# Designing a minibinder for the ribonuclease P protein

The target is the protein component of bacterial ribonuclease P, the enzyme that trims the 5′ ends of precursor tRNAs.

Target sequence: MLPREKRLSKSKDIKNILKNGKRVSMNGMSLYVLEGRGRIGFITTRGFKNAVCRNRARRRVRGAFESEKISLDNYDLLFVIRPEVSNLDFSEIQETVRGLISDVKNR

The binder is a helical miniprotein of 82 residues.

Starting sequence: QHHYSRADLLAILARFEKGARRMRGYESDLYDLFEKLIAELRAAIEKGDEKKVKDLIERLEDIAALFDLMLDEEEEEEEEEQ

Folding the sequences together gives this model.
Amino acid sequence: MLPREKRLSKSKDIKNILKNGKRVSMNGMSLYVLEGRGRIGFITTRGFKNAVCRNRARRRVRGAFESEKISLDNYDLLFVIRPEVSNLDFSEIQETVRGLISDVKNR
Amino acid sequence: QHHYSRADLLAILARFEKGARRMRGYESDLYDLFEKLIAELRAAIEKGDEKKVKDLIERLEDIAALFDLMLDEEEEEEEEEQ
Repeated sequence: MLPREKRLSKSKDIKNILKNGKRVSMNGMSLYVLEGRGRIGFITTRGFKNAVCRNRARRRVRGAFESEKISLDNYDLLFVIRPEVSNLDFSEIQETVRGLISDVKNR
Repeated sequence: QHHYSRADLLAILARFEKGARRMRGYESDLYDLFEKLIAELRAAIEKGDEKKVKDLIERLEDIAALFDLMLDEEEEEEEEEQ
């Protein structure tokens, strides 16, 4: 669980990163990156069956990110999660997170 | 691989246009960005630029996700006031 200061969850901040952040996408997930203070957020798009499915998807992607032990102290990150993520097992989500981070660094 | 038929693309475009109308009264910055991307999507569909079409659909979905969060926040504020 992330402290509140480490969460990118306020609508104003999410709007800013959607407008101004660098975007990469893979396997039903988008990653937005913007200079910031090391916050990370996870939101879901439409098309999930219910709130339980939305919450599970967020938890699995957050867990996959945390398992990669990536430090982005000068950046804010936003993951946007589509229903297709429900078709991936955990290792596939981990691979996707790694791929997204790699792609955004090369851009 | 998601291949969209033309009928699928027109239906998707119509849904985003409807979403934009709902957004217009709530958040002008988001509405402006959303409308700009809808126009770009329409142009990309006409050009047959499949890569750009897919990218723009995903960007529009991302913005719609934020709009849904804003609606949820507004509902929570109303509940707290009661």

The site on the target comprises helical residues S11, I14, K15, L18 and K19; strand residues R23, S25, S30, Y32, I43, T44 and V80; and loop residues T45, R46 and R82.

All structures and binding outcomes here are computed rather than measured. Each mutant carries substitutions in the binder and is built from and compared with the running best, initially the starting design.

## 1. D55->A, E61->D, D68->K

Should the binder carry D55->A, E61->D and D68->K, its affinity is predicted to fall. These helix 3 positions give up salt bridges with target R23, R82 and R46, respectively, and their replacements only graze the target. Lost charge pairing is the likely cause, though the three effects cannot be separated. The starting design stays.

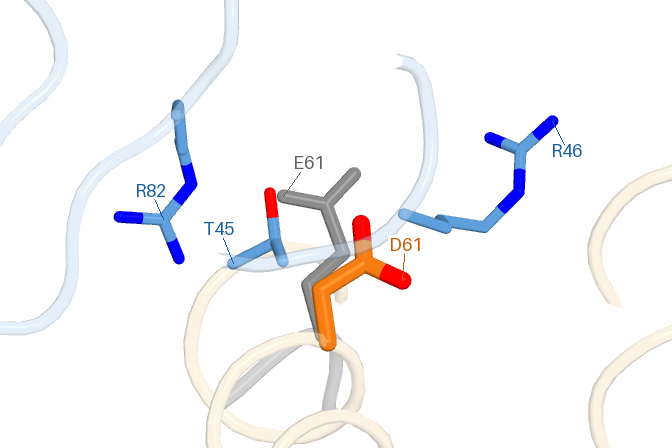
E61->D near target T45, R46 and R82, with the old side chain gray, the new one orange and target residues blue. These views use one predicted model apiece and draw its polar contacts as dashes; the text counts only contacts that most of the models share.

## 2. E61->Y, D62->S, D68->W

In the model, the mutant with E61->Y, D62->S and D68->W performs far worse than the running best. Binder S62 keeps the hydrogen bond to target Y32 but cannot replace the salt bridges to R23 and R82. The aromatic rings at 61 and 68 lie against target R82 and R46 where acids had paired with them, and the binder shifts. Packing seems a poor substitute for charge here.

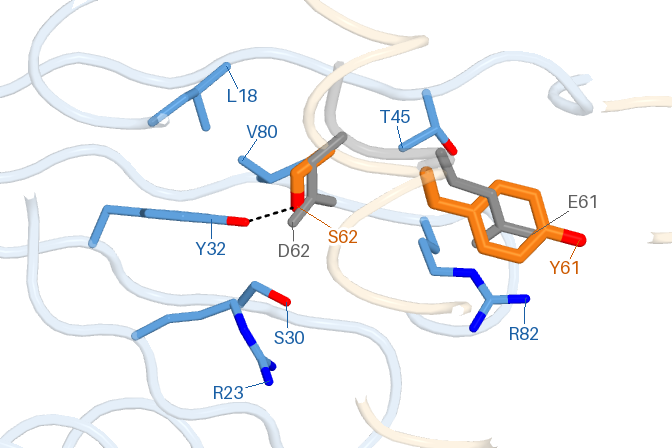
D62->S and E61->Y, with target R23, Y32, V80 and R82.

## 3. E58->D, E61->V, F67->N

Together, E58->D, E61->V and F67->N greatly weaken predicted binding. Binder E58 reaches target R23, S25 and R82, whereas aspartate, one carbon shorter, engages only R82. Binder V61 rests on target T45 instead of pairing with R82, and the binding position changes. Position 67 has no lasting target contact either way, so any effect there is presumably indirect.

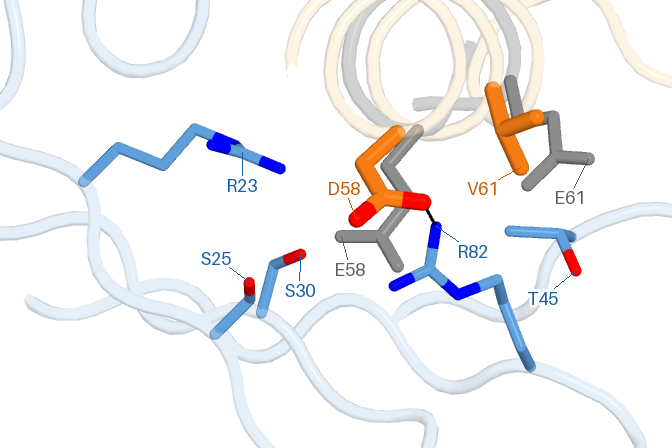
E58->D and E61->V, with target R23, S25, T45 and R82.

## 4. L33->F

Versus the running best, the L33->F mutant is predicted to be the stronger binder. This helix 2 position lies against target K19 both before and after, so the contacts do not explain the gain. A broad ring may cover the lysine's hydrocarbon stem more fully than leucine does. F33 is carried forward.

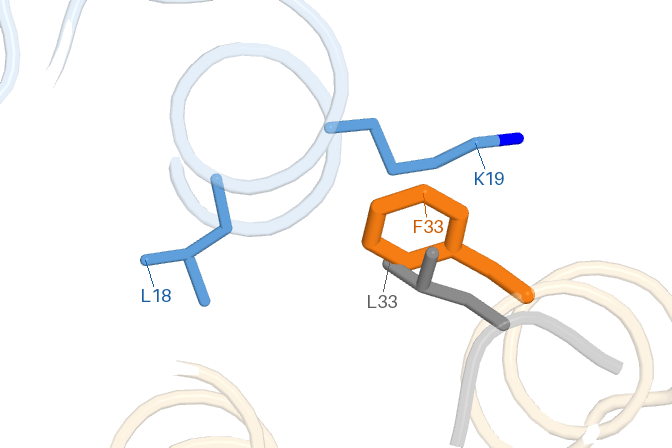
L33->F beside target L18 and K19.

## 5. E27->Q, L30->Y, D62->E

The mutant with E27->Q, L30->Y and D62->E is expected to bind far worse. In a binder loop, Q27 reduces a salt bridge with target K15 to a hydrogen bond, while Y30 touches that lysine as leucine did. Binder E62 still pairs with target R23 and R82, but R82 exchanges its bridge to binder E61 for one to E58. Poorer pairing around target K15 may contribute, although no substitution is isolated.

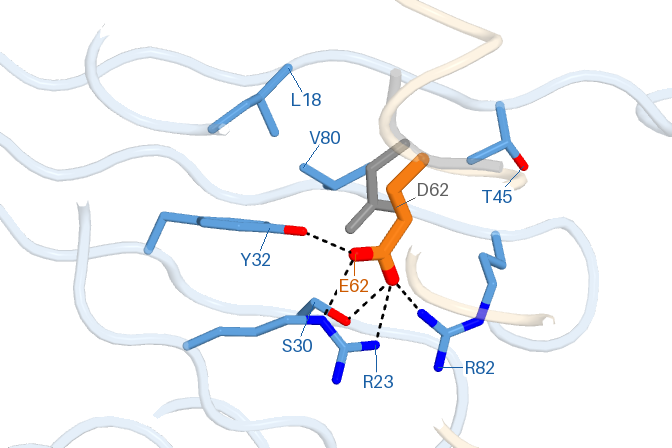
D62->E among target R23, S30, Y32, V80 and R82.

## 6. G19->D, E61->Q, L69->I

With G19->D, E61->Q and L69->I, the binder's computed affinity rises. On helix 1, D19 forms a salt bridge with target R46 where glycine had no stable contact. Binder Q61 holds target R82 by a hydrogen bond in place of a salt bridge, and I69 settles against target I43, which leucine was only brushing. The added charge pair and closer packing could both help. All three substitutions enter the running best.

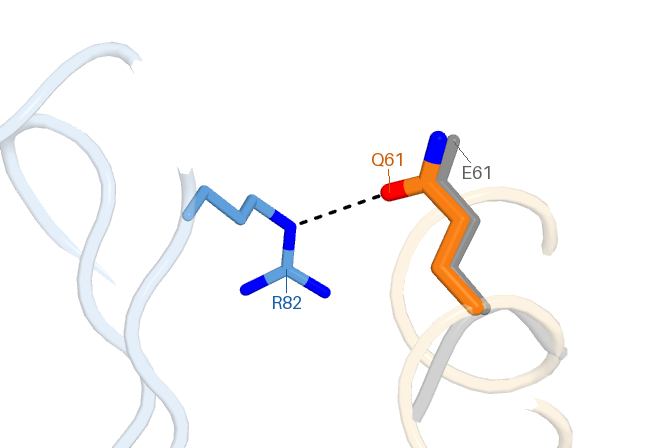
E61->Q beside target R82.

## 7. R15->E

The R15->E mutant performs on par with the running best in the prediction. Binder R15, on helix 1, sits near the similarly charged target R46, and glutamate removes that proximity without finding a partner. The apparent repulsion probably costs little, and R15 stays.

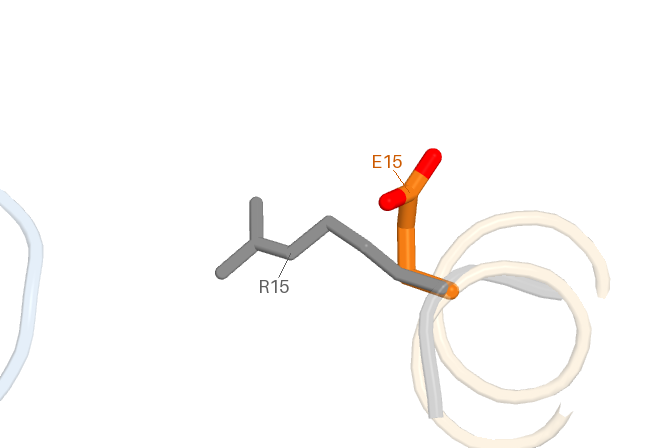
R15->E, with no target residue close enough to draw.

## 8. R59->Q

R59->Q in the binder leaves modelled binding about as it is. Both side chains lie against target R23, suggesting that this contact needs no charge. Nearby, binder D55 loses its salt bridge to target R23 while E58 gains one to target R82, among other rearrangements that may offset each other. The substitution is not kept.

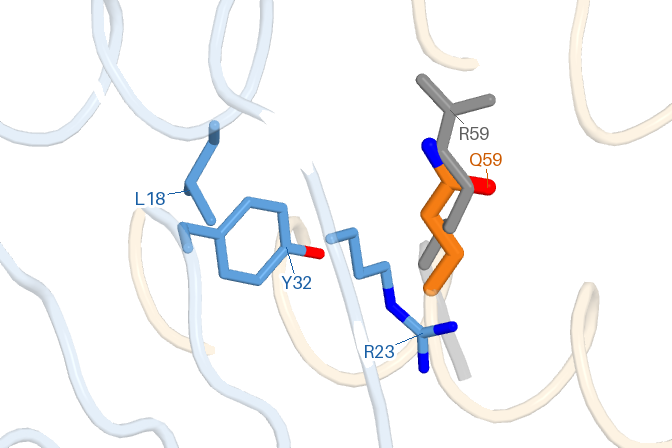
R59->Q near target L18, R23 and Y32.

## 9. E50->P

Versus the running best, the E50->P mutant is predicted to be about as good a binder. Neither residue engages the target steadily. Proline often disrupts helices, but may be tolerated this early in helix 3. E50 is retained.

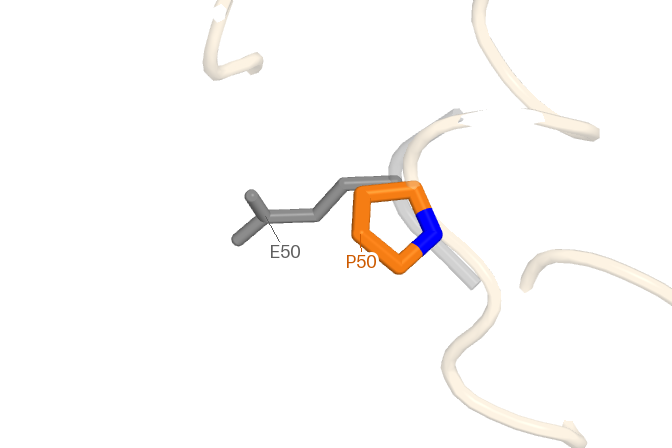
E50->P, with no target residue near enough to show.

## 10. K51->R

The K51->R mutant is expected to bind about as well as the running best. It preserves a positive charge at a helix 3 position with no persistent target contact, which probably accounts for the indifference. K51 remains.

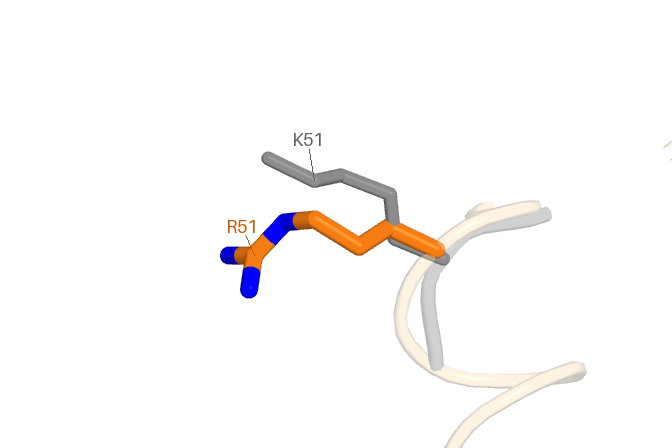
K51->R, with no target residue within drawing distance.

## 11. D62->E, E76->A, E77->A

Should the binder carry D62->E, E76->A and E77->A, its predicted affinity holds roughly steady. Binder E62 keeps the aspartate's partners and adds a hydrogen bond to target S30, though neighbouring D55 and Q61 lose their links to target R23 and R82. Positions 76 and 77 make no lasting contact. The longer acid appears tolerable, suggesting that it does not alone explain mutant 5. None of the three is adopted.

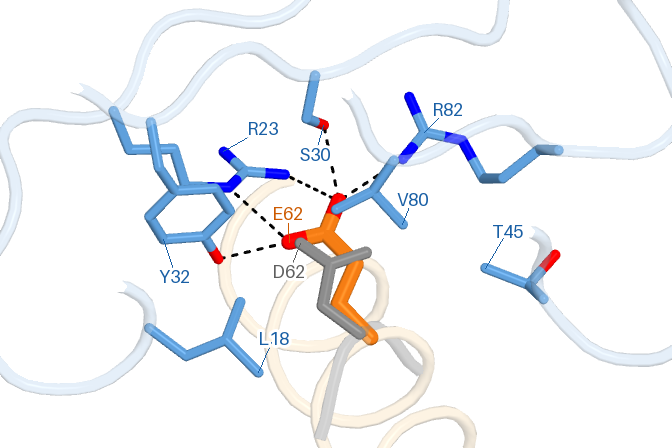
D62->E with target R23, S30, Y32, V80 and R82.

## 12. L30->E, A64->Y, A65->S

The mutant with L30->E, A64->Y and A65->S is computed to perform far worse than the running best. Binder E30 gains a salt bridge to target K15, but binder E27 and D29 lose theirs to K15 and K19, respectively. Binder Y64 leans on target R46, and S65 keeps the contact with target T45. The extra acid may compete with its neighbours, although bulk at 64 or polarity at 65 could also matter.

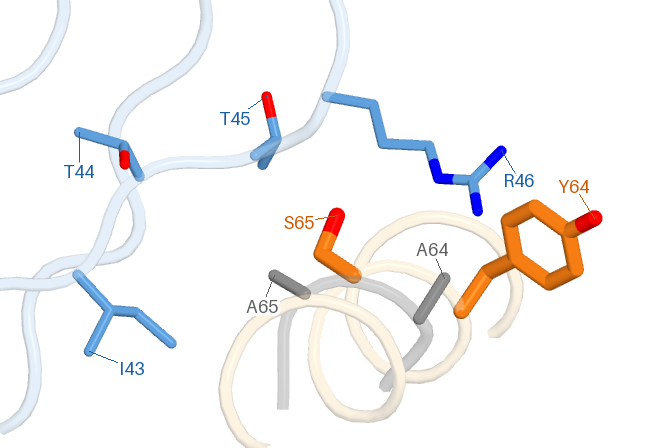
A65->S and A64->Y near target I43, T44, T45 and R46.

## 13. E27->Y, E58->D, D68->Q

E27->Y, E58->D and D68->Q together weaken modelled binding. Binder Y27 touches target K15 without balancing its charge, D58 again lets go of target R23 and S25, and Q68 loses target R46. New contacts, including a salt bridge from D58 to target R82, apparently do not compensate.

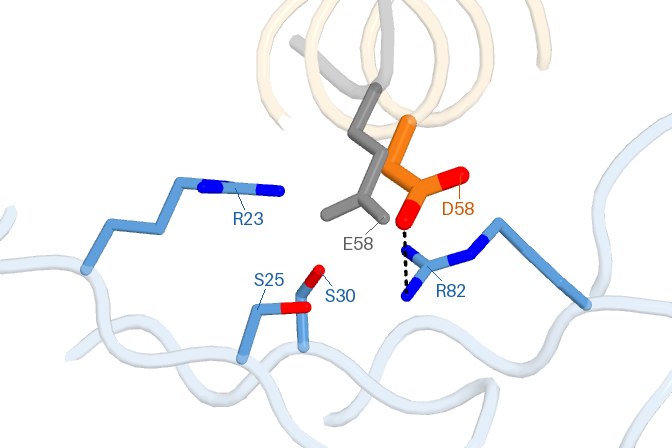
E58->D with target R23, S25, S30 and R82.

## 14. E58->D, L66->M, E73->R

Versus the running best, the mutant with E58->D, L66->M and E73->R is predicted to be much the weaker binder. This time D58 keeps the bridge to target R23 but still misses S25. Binder M66 covers the same target residues as leucine (S11, I14, K15 and L18), while R73 loses the hydrogen bond to target S11. The missing hydrogen bonds and a charge reversal near a basic target are plausible causes, but a cost from flexible methionine cannot be excluded.

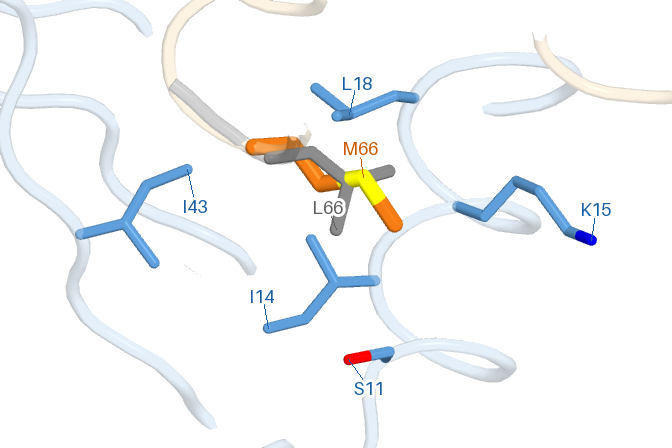
L66->M among target S11, I14, K15, L18 and I43.

## 15. E58->Q, D68->V, E73->D

The mutant with E58->Q, D68->V and E73->D binds far worse in the model. Binder Q58 offers target R23 only a hydrogen bond and loses S25. Binder V68 merely skims target R46, and D73 no longer holds target S11. Neutralizing two acids and shortening another probably loosens helix 3's grip along its length.

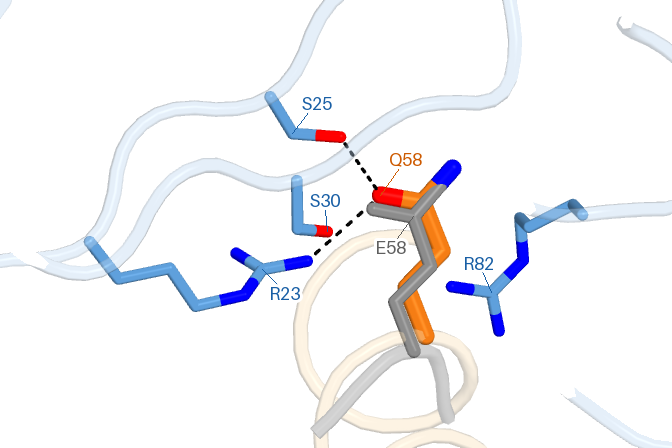
E58->Q with target R23, S25, S30 and R82.

## 16. R59->K, L66->E, D68->F

With R59->K, L66->E and D68->F, the binder's expected affinity falls sharply. Binder E66 hydrogen-bonds to target S11 and still touches I14, but abandons K15 and L18. Binder F68 trades the salt bridge with target R46 for packing, and K59 scarcely reaches target R23. Placing a carboxylate on a largely hydrophobic patch is likely costly because it must shed water, though its share of the loss is unknown.

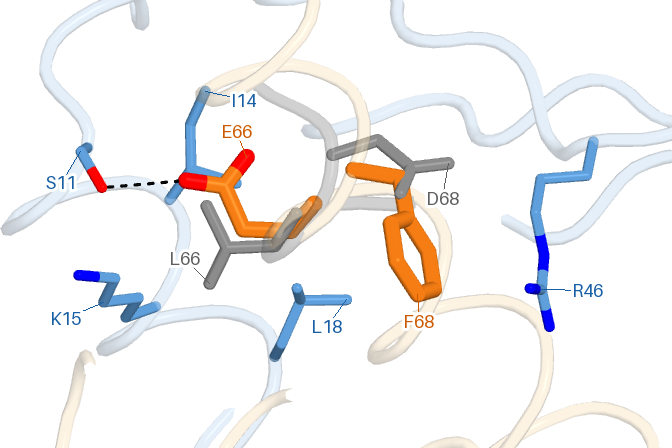
L66->E and D68->F with target S11, I14, K15, L18 and R46.

## 17. E27->S, L30->F, E58->D

The mutant with E27->S, L30->F and E58->D is predicted to perform worse than the running best. Binder F30 spreads across target K15, L18 and K19, but binder positions 27 and 29 lose their salt bridges to the lysines there. Binder D58 engages only target R82. The wider packing seems insufficient to repay the lost polar contacts, and the running best is unchanged.

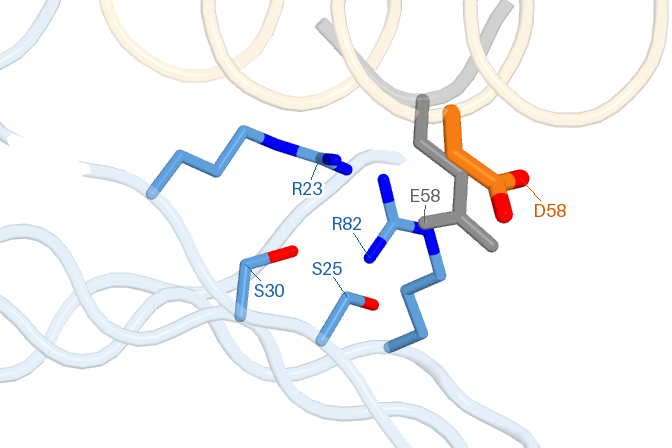
E58->D near target R23, S25, S30 and R82.

## The best design and what the target favors

The best design overall is mutant 6, which carries G19->D, L33->F, E61->Q and L69->I. It has a confidently modelled interface and is predicted to bind better than the start.

Final sequence: QHHYSRADLLAILARFEKDARRMRGYESDLYDFFEKLIAELRAAIEKGDEKKVKDLIERLQDIAALFDIMLDEEEEEEEEEQ

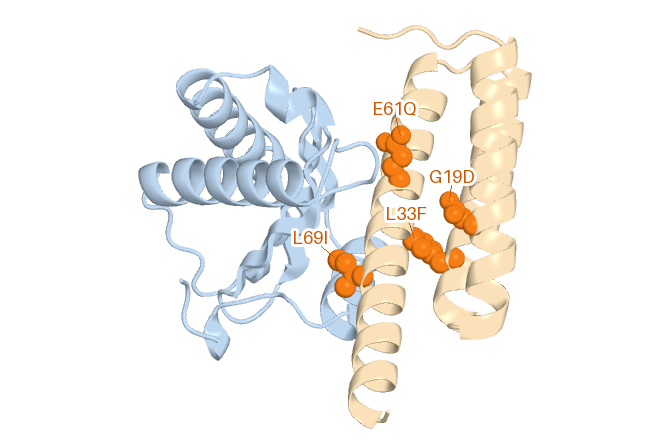
The final complex, with the target pale blue, the binder pale orange and side chains that differ from the start as orange spheres.

The predictions favor acids matched to the target's arginines and lysines, arranged around hydrophobic contacts. Helix 3 carries most of the interface. It is best served by glutamate at 58, long enough to span target R23, S25 and R82; an acid at 62 for target R23, Y32 and R82; aspartate at 68 for target R46; and glutamate at 73 for target S11. Leucine at 66 and isoleucine at 69 suit the nonpolar surface of target I14, L18 and I43, while neutral glutamine suffices at 61.

Elsewhere, the predictions favor acids at binder positions 27 and 29 for the target lysines, aspartate at 19 for target R46, and phenylalanine at 33 against target K19. Only the F33 gain is isolated, so the other preferences are inferred from combined substitutions.

The changes to avoid, on this evidence, are shortening or neutralizing binder E58, removing the acid at 27, 62 or 68, and putting a charge at 66. Mutants that exchange these salt bridges for aromatic packing consistently fare worse in the predictions.